# Mutating a minibinder against a DUF2267 protein

The target is a DUF2267 domain-containing protein from Rubrobacteraceae.

Target sequence: MQYEEFIDRVQQRAGLDSFSEAEETTQAVLTTLGEYLVGGEGLDLASQLPQGLAEHLRREPPDRPMIYSFPDFLQEIGEREGVNTDEASAHAHAVVSVLQEAVSEGEMDDVRRQFPSEFDPLFD

The binder is a helical minibinder of 63 residues.

Starting sequence: MTEEEKKEARKLLVYIADHIEALTGYLSHKVKKGAPGEDLLEVARSIRWLQEYFIEVAEELAQ

The predicted pose of the binder on its target:
């Protein structure tokens, strides 16, 4: 899936008014997701995405693991894009749903394995 | 600690335990797939950090 198509699908599913807003939403969600992933999984996921998306997942390992409950994960996304947590929840679901279409099932299985079950709504 | 603070601490302990369980399953999976040692070490260190955090929160409840 190419960059423009990914963003178009996010815009459509999140109900966003512009391509630019969908880019900001996508960046906020992928950056937050990349901070959560450890053990090189962010790099593995990035390898299946175009450069404009992959860069949000190519991060230096943190000094310590990010500790986010599912509500805190959504709140961080909302803070990054300047929206409330309910909007951030809809945006996160939209971006992750497009991500699941863009990358292999095996890669998404590996990503899901890092998350506690309270995160299941993000991937459903 | 207030009862509200104890309730929040117990919720955090459940979350940390669930996160440790997820990463432990992930670690086992990546070992079986032959992941590089540096990736395995990063996951193992993340689990250790979560265990240390769990102990800190549990010590607050024990006071």
């Amino acid at each position: 899936m190419q960059y423009e198509e990914f963003i178009d699908r996010v815009q459509q599913r999140a109900g966003l008014d512009s391509f630019s807003e969908a880019e900001e939403t996508t960046q906020a969600v992928l950056t937050t997701l990349g901070e959560y992933l450890v053990g090189g999984e962010g790099l593995d996921l990035a390898s299946q995405l175009p450069q404009g998306l992959a860069e949000h997942l190519r991060r230096e390992p943190p000094d310590r693991p990010m500790i986010y409950s599912f509500p805190d994960f959504l709140q961080e996304i909302g803070e990054r894009e300047g929206v409330n947590t309910d909007e951030a929840s809809a945006h996160a679901h939209a971006v992750v749903s497009v991500l699941q279409e863009a990358v292999s099932e095996g890669e998404m299985d590996d990503v899901r394995r890092q998350f506690p079950s309270e995160f299941d709504p993000l991937f459903d | 600690m207030t009862e509200e603070e104890k309730k929040e601490a117990r919720k955090l302990l459940v979350y940390i335990a669930d996160h440790i369980e997820a990463l432990t399953g992930y670690l086992s999976h990546k070992v079986k797939k032959g992941a590089p040692g540096e990736d395995l070490l990063e996951v193992a260190r993340s689990i250790r950090w979560l265990q240390e955090y769990f102990i800190e929160v549990a010590e607050e409840l024990a006071q």

The target's site combines helical residues, including Y36, Q114 and the acidic E41, D44 and D110, with loops around G39, P65 and P116. All structures and binding outcomes here are computed, not measured.

## A22→P/L23→Q

In binder helix 1, A22 rests against target F115 and L23 against target Q114. A22→P/L23→Q makes for a far worse predicted binder. No reliable complex emerges. Proline probably disrupts the helix, though either mutation could contribute.

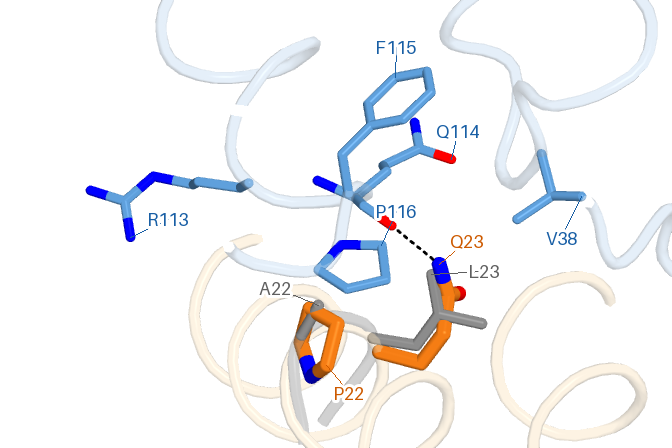
A22→P/L23→Q near target Q114 and F115, with old side chains gray, new ones orange and target residues blue. Only one of the repeated predictions is pictured each time, with dashes for its possible hydrogen bonds; a bond that most other predictions lack is treated as absent in the text.

## L23→Q/E42→H

Binder L23 meets target Q114, while E42, in helix 2, touches target V38 and hydrogen-bonds to the G39 backbone. Mutating both gives a severely compromised predicted affinity. Q23 bonds to the Q114 backbone, but H42 only grazes G39, and binder K30 loses salt bridges to target D44 and D110. These losses may outweigh the new bond.

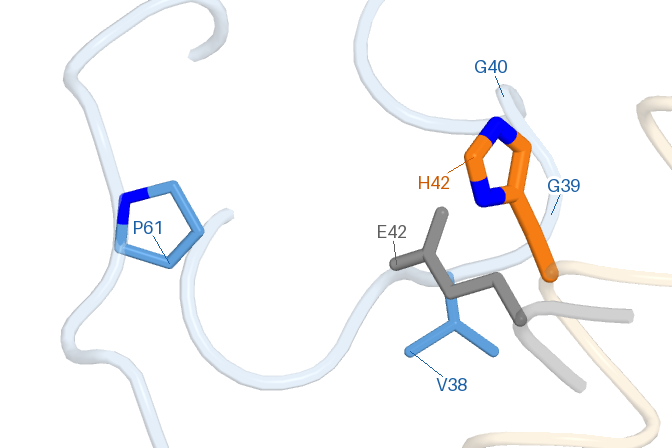
E42→H beside target V38, G39 and G40.

## A22→M/E42→W

Binder A22 lies against target F115, and E42 against target V38 and G39. This mutant's computed affinity comes out far behind the running best. Its placement is uncertain; one or both larger side chains may not fit.

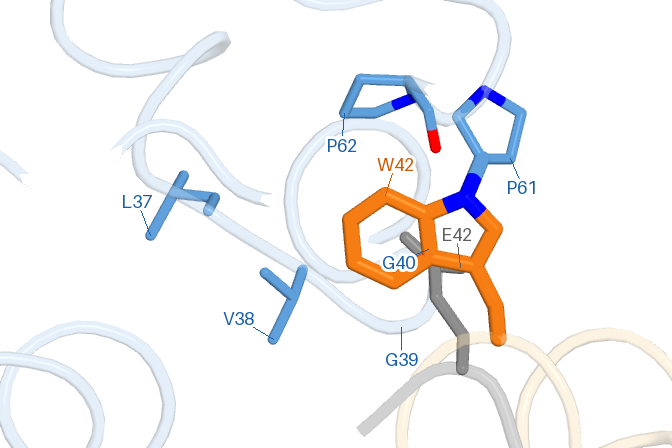
E42→W near target V38, G39 and P61.

## D39→H/E42→Q

Binder D39 and E42 both contact target G39. The predicted effect of replacing them is about neutral. H39 bonds to the backbone of target G39, and Q42 to those of G39 and G40. Extra hydrogen bonds may gain little when they replace bonds to water.

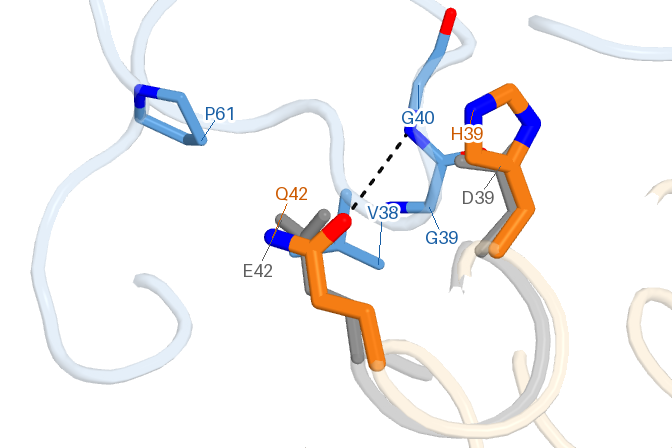
D39→H/E42→Q beside target G39 and G40.

## H19→Y/Y26→L

Binder H19 hydrogen-bonds to target Y36, and Y26 to target E41 and Q114. With H19→Y/Y26→L, the modelled association deteriorates. Y19 bonds instead to the target M66 backbone, while L26 touches target R113 and Q114 without hydrogen bonding. Binder K30 also loses two salt bridges, so polar losses plausibly outweigh new bonds from binder D18 to target S117.

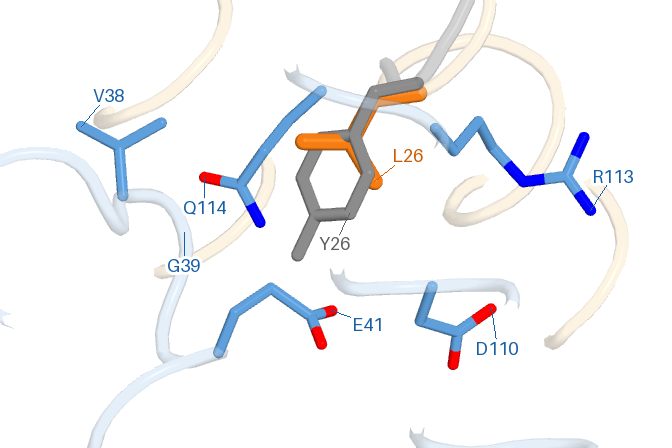
Y26→L near target E41, R113 and Q114.

## H19→L/W49→L

Binder H19 contacts target Y36 and P116, and W49 covers target R64, P65 and I67. The two leucines make for a worse predicted binder. L19 keeps only P116, and L49 misses I67. The lost Y36 hydrogen bond, the smaller packing surface or both may be responsible.

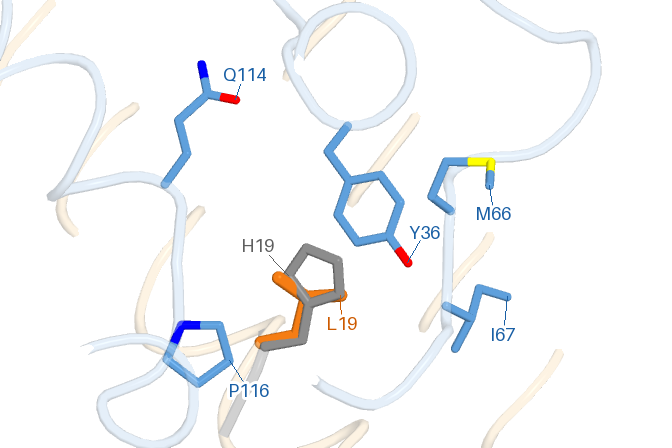
H19→L near target Y36 and P116.

## S46→M

Binder S46, in helix 2, touches target P65. With methionine here, predicted affinity is roughly conserved, and the mutation is not kept. M46 still meets only P65, so its added length apparently buys little.

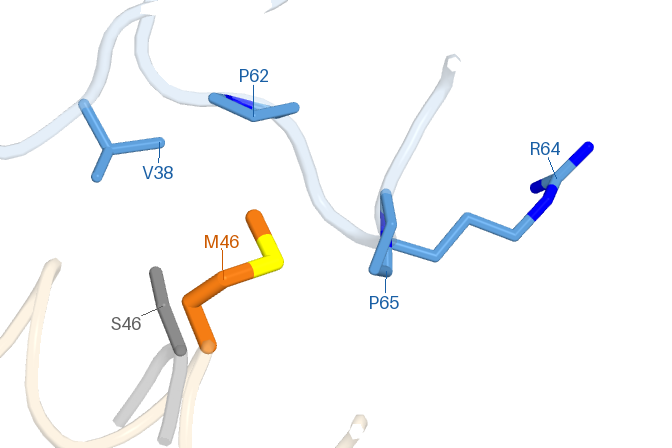
S46→M near target V38 and P65.

## L23→V/E42→K

Binder L23 contacts target Q114, and E42 bonds to the target G39 backbone. The mutant's computed affinity falls far behind the running best. V23 shifts to target V38, and K42 touches G39 without the bond. Binder Y26 and H29 lose hydrogen bonds to target Q114 and D110, respectively, suggesting that helix 1 sits less well.

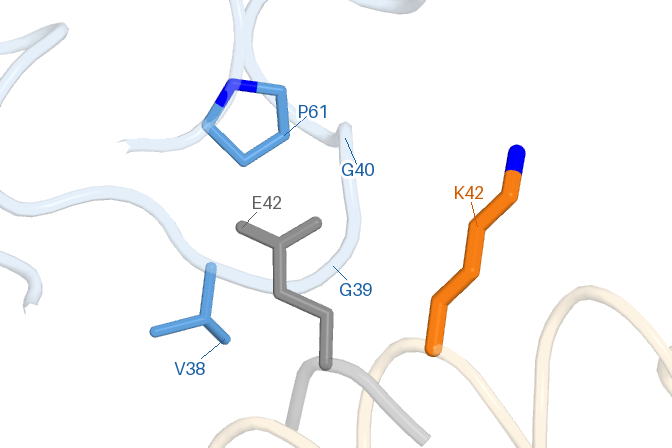
E42→K beside target V38, G39 and G40.

## H19→S/W49→M

Binder H19 bonds to target Y36, while W49 spans target R64, P65 and I67. The predicted effect of this pair is a reduction in binding. S19 merely brushes target P116, and M49 keeps R64 and P65 but not I67. Both replacements seem to cover too little of the target.

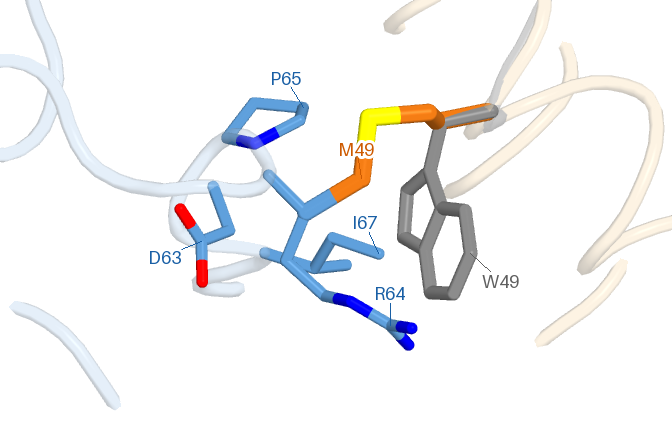
W49→M near target R64, P65 and I67.

## A22→W

The methyl group of binder A22 sits against target F115. With tryptophan here, the modelled association deteriorates sharply. No dependable binding arrangement is found, and this single mutation suggests that the position has no room for a large ring.

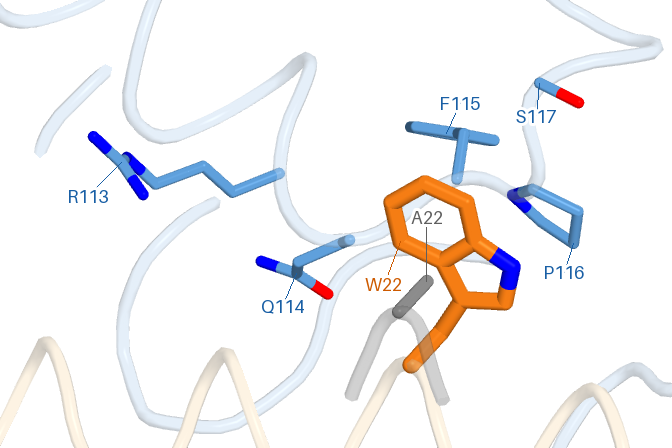
A22→W near target Q114, F115 and P116.

## Y26→R

Binder Y26 hydrogen-bonds to target E41 and Q114 and leans on target R113. Y26→R makes for a far worse predicted binder. The new contacts cannot be assigned with confidence. Despite the nearby acids, flexible arginine may replace the ring poorly, or be repelled by R113.

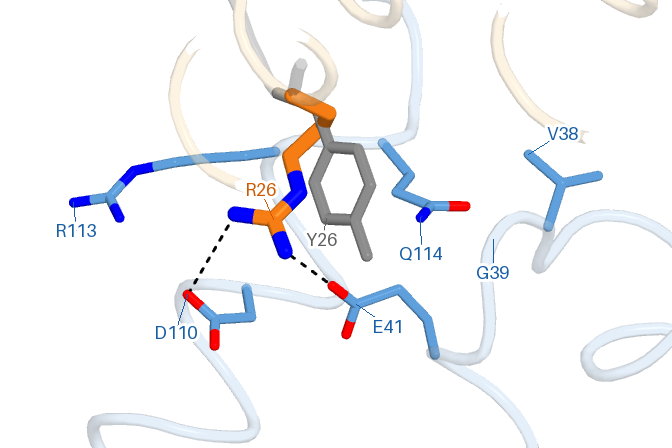
Y26→R among target E41, D110, R113 and Q114.

## W49→Y

Binder W49 lies across target R64, P65 and I67. Tyrosine leaves predicted affinity about the same. Y49 retains all three contacts, including the one that leucine and methionine miss, so either aromatic ring appears adequate.

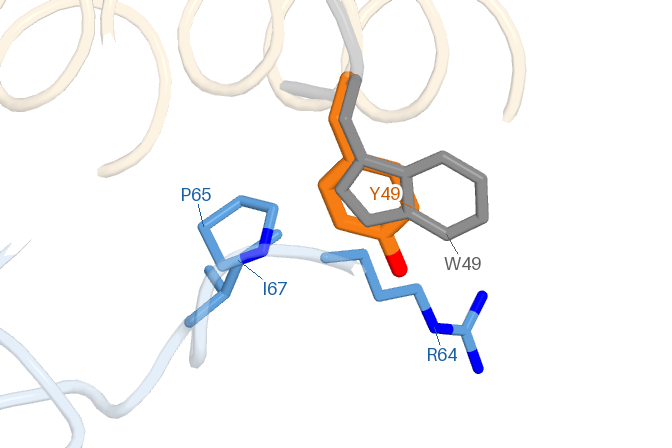
W49→Y beside target R64, P65 and I67.

## K30→L/Y53→F

Binder K30 forms salt bridges with target E41, D44 and D110, and Y53 touches target I67. In computed affinity, this mutant comes out behind the running best, still the starting design. F53 keeps I67, whereas L30 finds no lasting partner. Lost charge pairing is the likelier cause, although it is not tested alone.

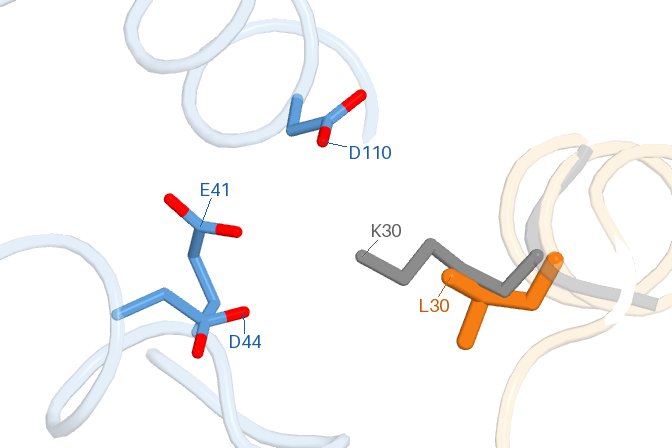
K30→L near target E41, D44 and D110.

## D39→N/E42→A

Binder D39 touches target G39, and E42 contacts target V38 and G39. The predicted effect is an improvement, and this mutant becomes the running best. N39 bonds to the G39 backbone, which A42 hardly reaches, and target V38 now meets binder L23 and S46 instead of V43.

Shedding negative charge near an acidic target may help. However, D39→H/E42→Q also removes both acids without benefit, so size or geometry probably matters too.

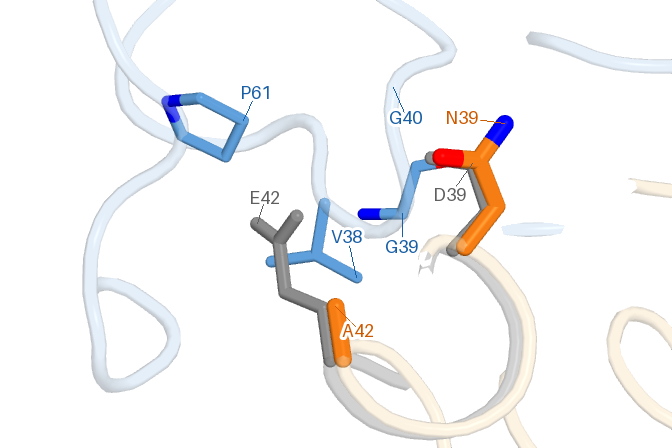
D39→N/E42→A beside target V38, G39 and G40.

## H19→R

In the new running best, binder H19 still bonds to target Y36 and touches P116. With arginine, the modelled association improves, and the mutation is carried forward. R19 hydrogen-bonds to the backbones of target Y36 and M66. Its long reach and multiple donors likely suit backbone carbonyls, offsetting the bonds that binder Y15 loses to target Y36 and Y68.

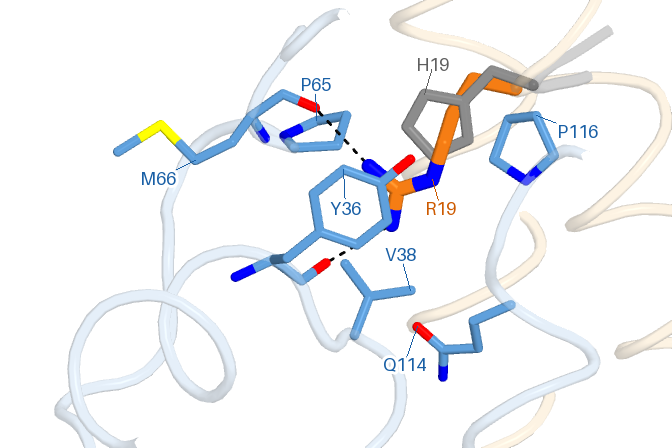
H19→R near target Y36, M66 and P116.

## D18→A/S46→M

Binder D18 rests on target P116, and S46 on target P65. The pair makes for a better predicted binder and joins the running best. A18 keeps P116, while M46 spans target V38 and P65. Binder L12 and Y15 gain packing against target Y68, although some contacts go, including the R19 bond to target M66.

Better nonpolar packing is a plausible explanation. Since S46→M alone is neutral in the starting design, the gain could reflect D18→A, the combination or the changed background.

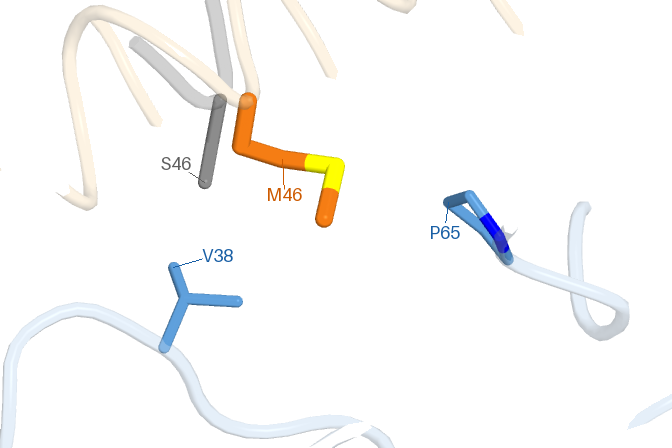
S46→M beside target V38 and P65.

## R19→N/K33→N

Binder R19 now bonds to both the backbone and side chain of target Y36, and K33 pairs with target D110. The two asparagines compromise predicted affinity and are not kept. N19 retains the side-chain bond but not the backbone one, and N33 makes no stable contact. Either shorter, uncharged residue could account for the decline.

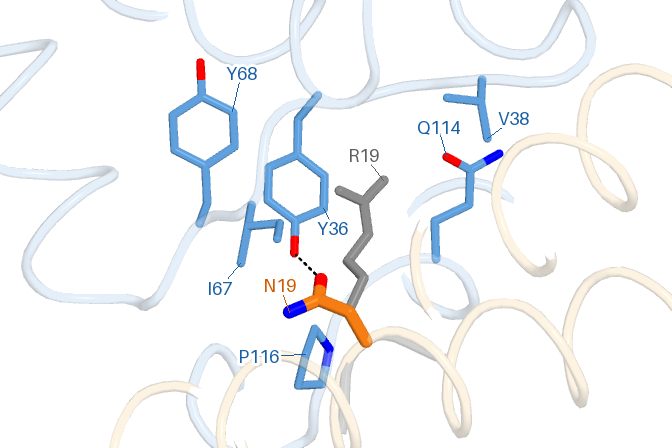
R19→N near target Y36 and P116.

## The final design and what the target wants

The overall best carries D18→A/H19→R/D39→N/E42→A/S46→M. It is predicted to bind far better than the start, with a confidently modelled interface.

Final sequence: MTEEEKKEARKLLVYIAARIEALTGYLSHKVKKGAPGENLLAVARMIRWLQEYFIEVAEELAQ

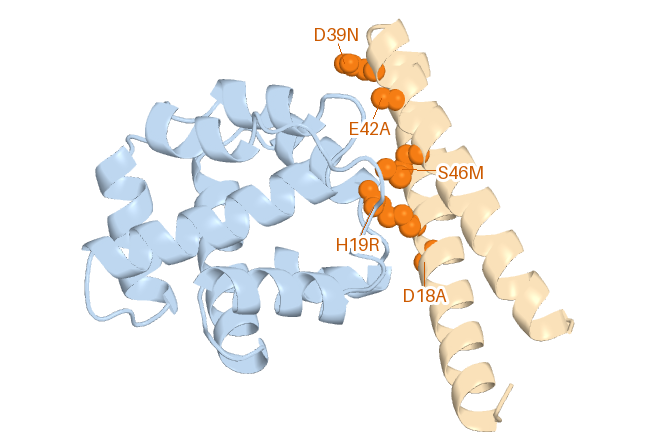
The final complex, with the target pale blue, the binder pale orange and the mutated side chains as orange spheres.

On binder helix 1, the predictions favor a long hydrogen-bond donor at 19 for target Y36, and tyrosine at 26 for target E41, R113 and Q114. Lysines at 30 and 33 complement the target's acidic patch. Alanines at 18 and 22 sit comfortably by target P116, and leucine at 23 meets target V38 and Q114.

On binder helix 2, they favor neutral N39 together with small A42 by the target's glycine loop. Methionine at 46, in company with A18, covers target V38 and P65, while tryptophan or tyrosine at 49 lies over target R64 and P65.

The clearest predicted penalties come from tryptophan at binder position 22 and arginine at 26, each tested alone. Paired mutations also argue, less directly, against proline at 22, replacing L23, removing the lysines at 30 and 33, short or nonpolar residues at 19, and losing the ring at 49.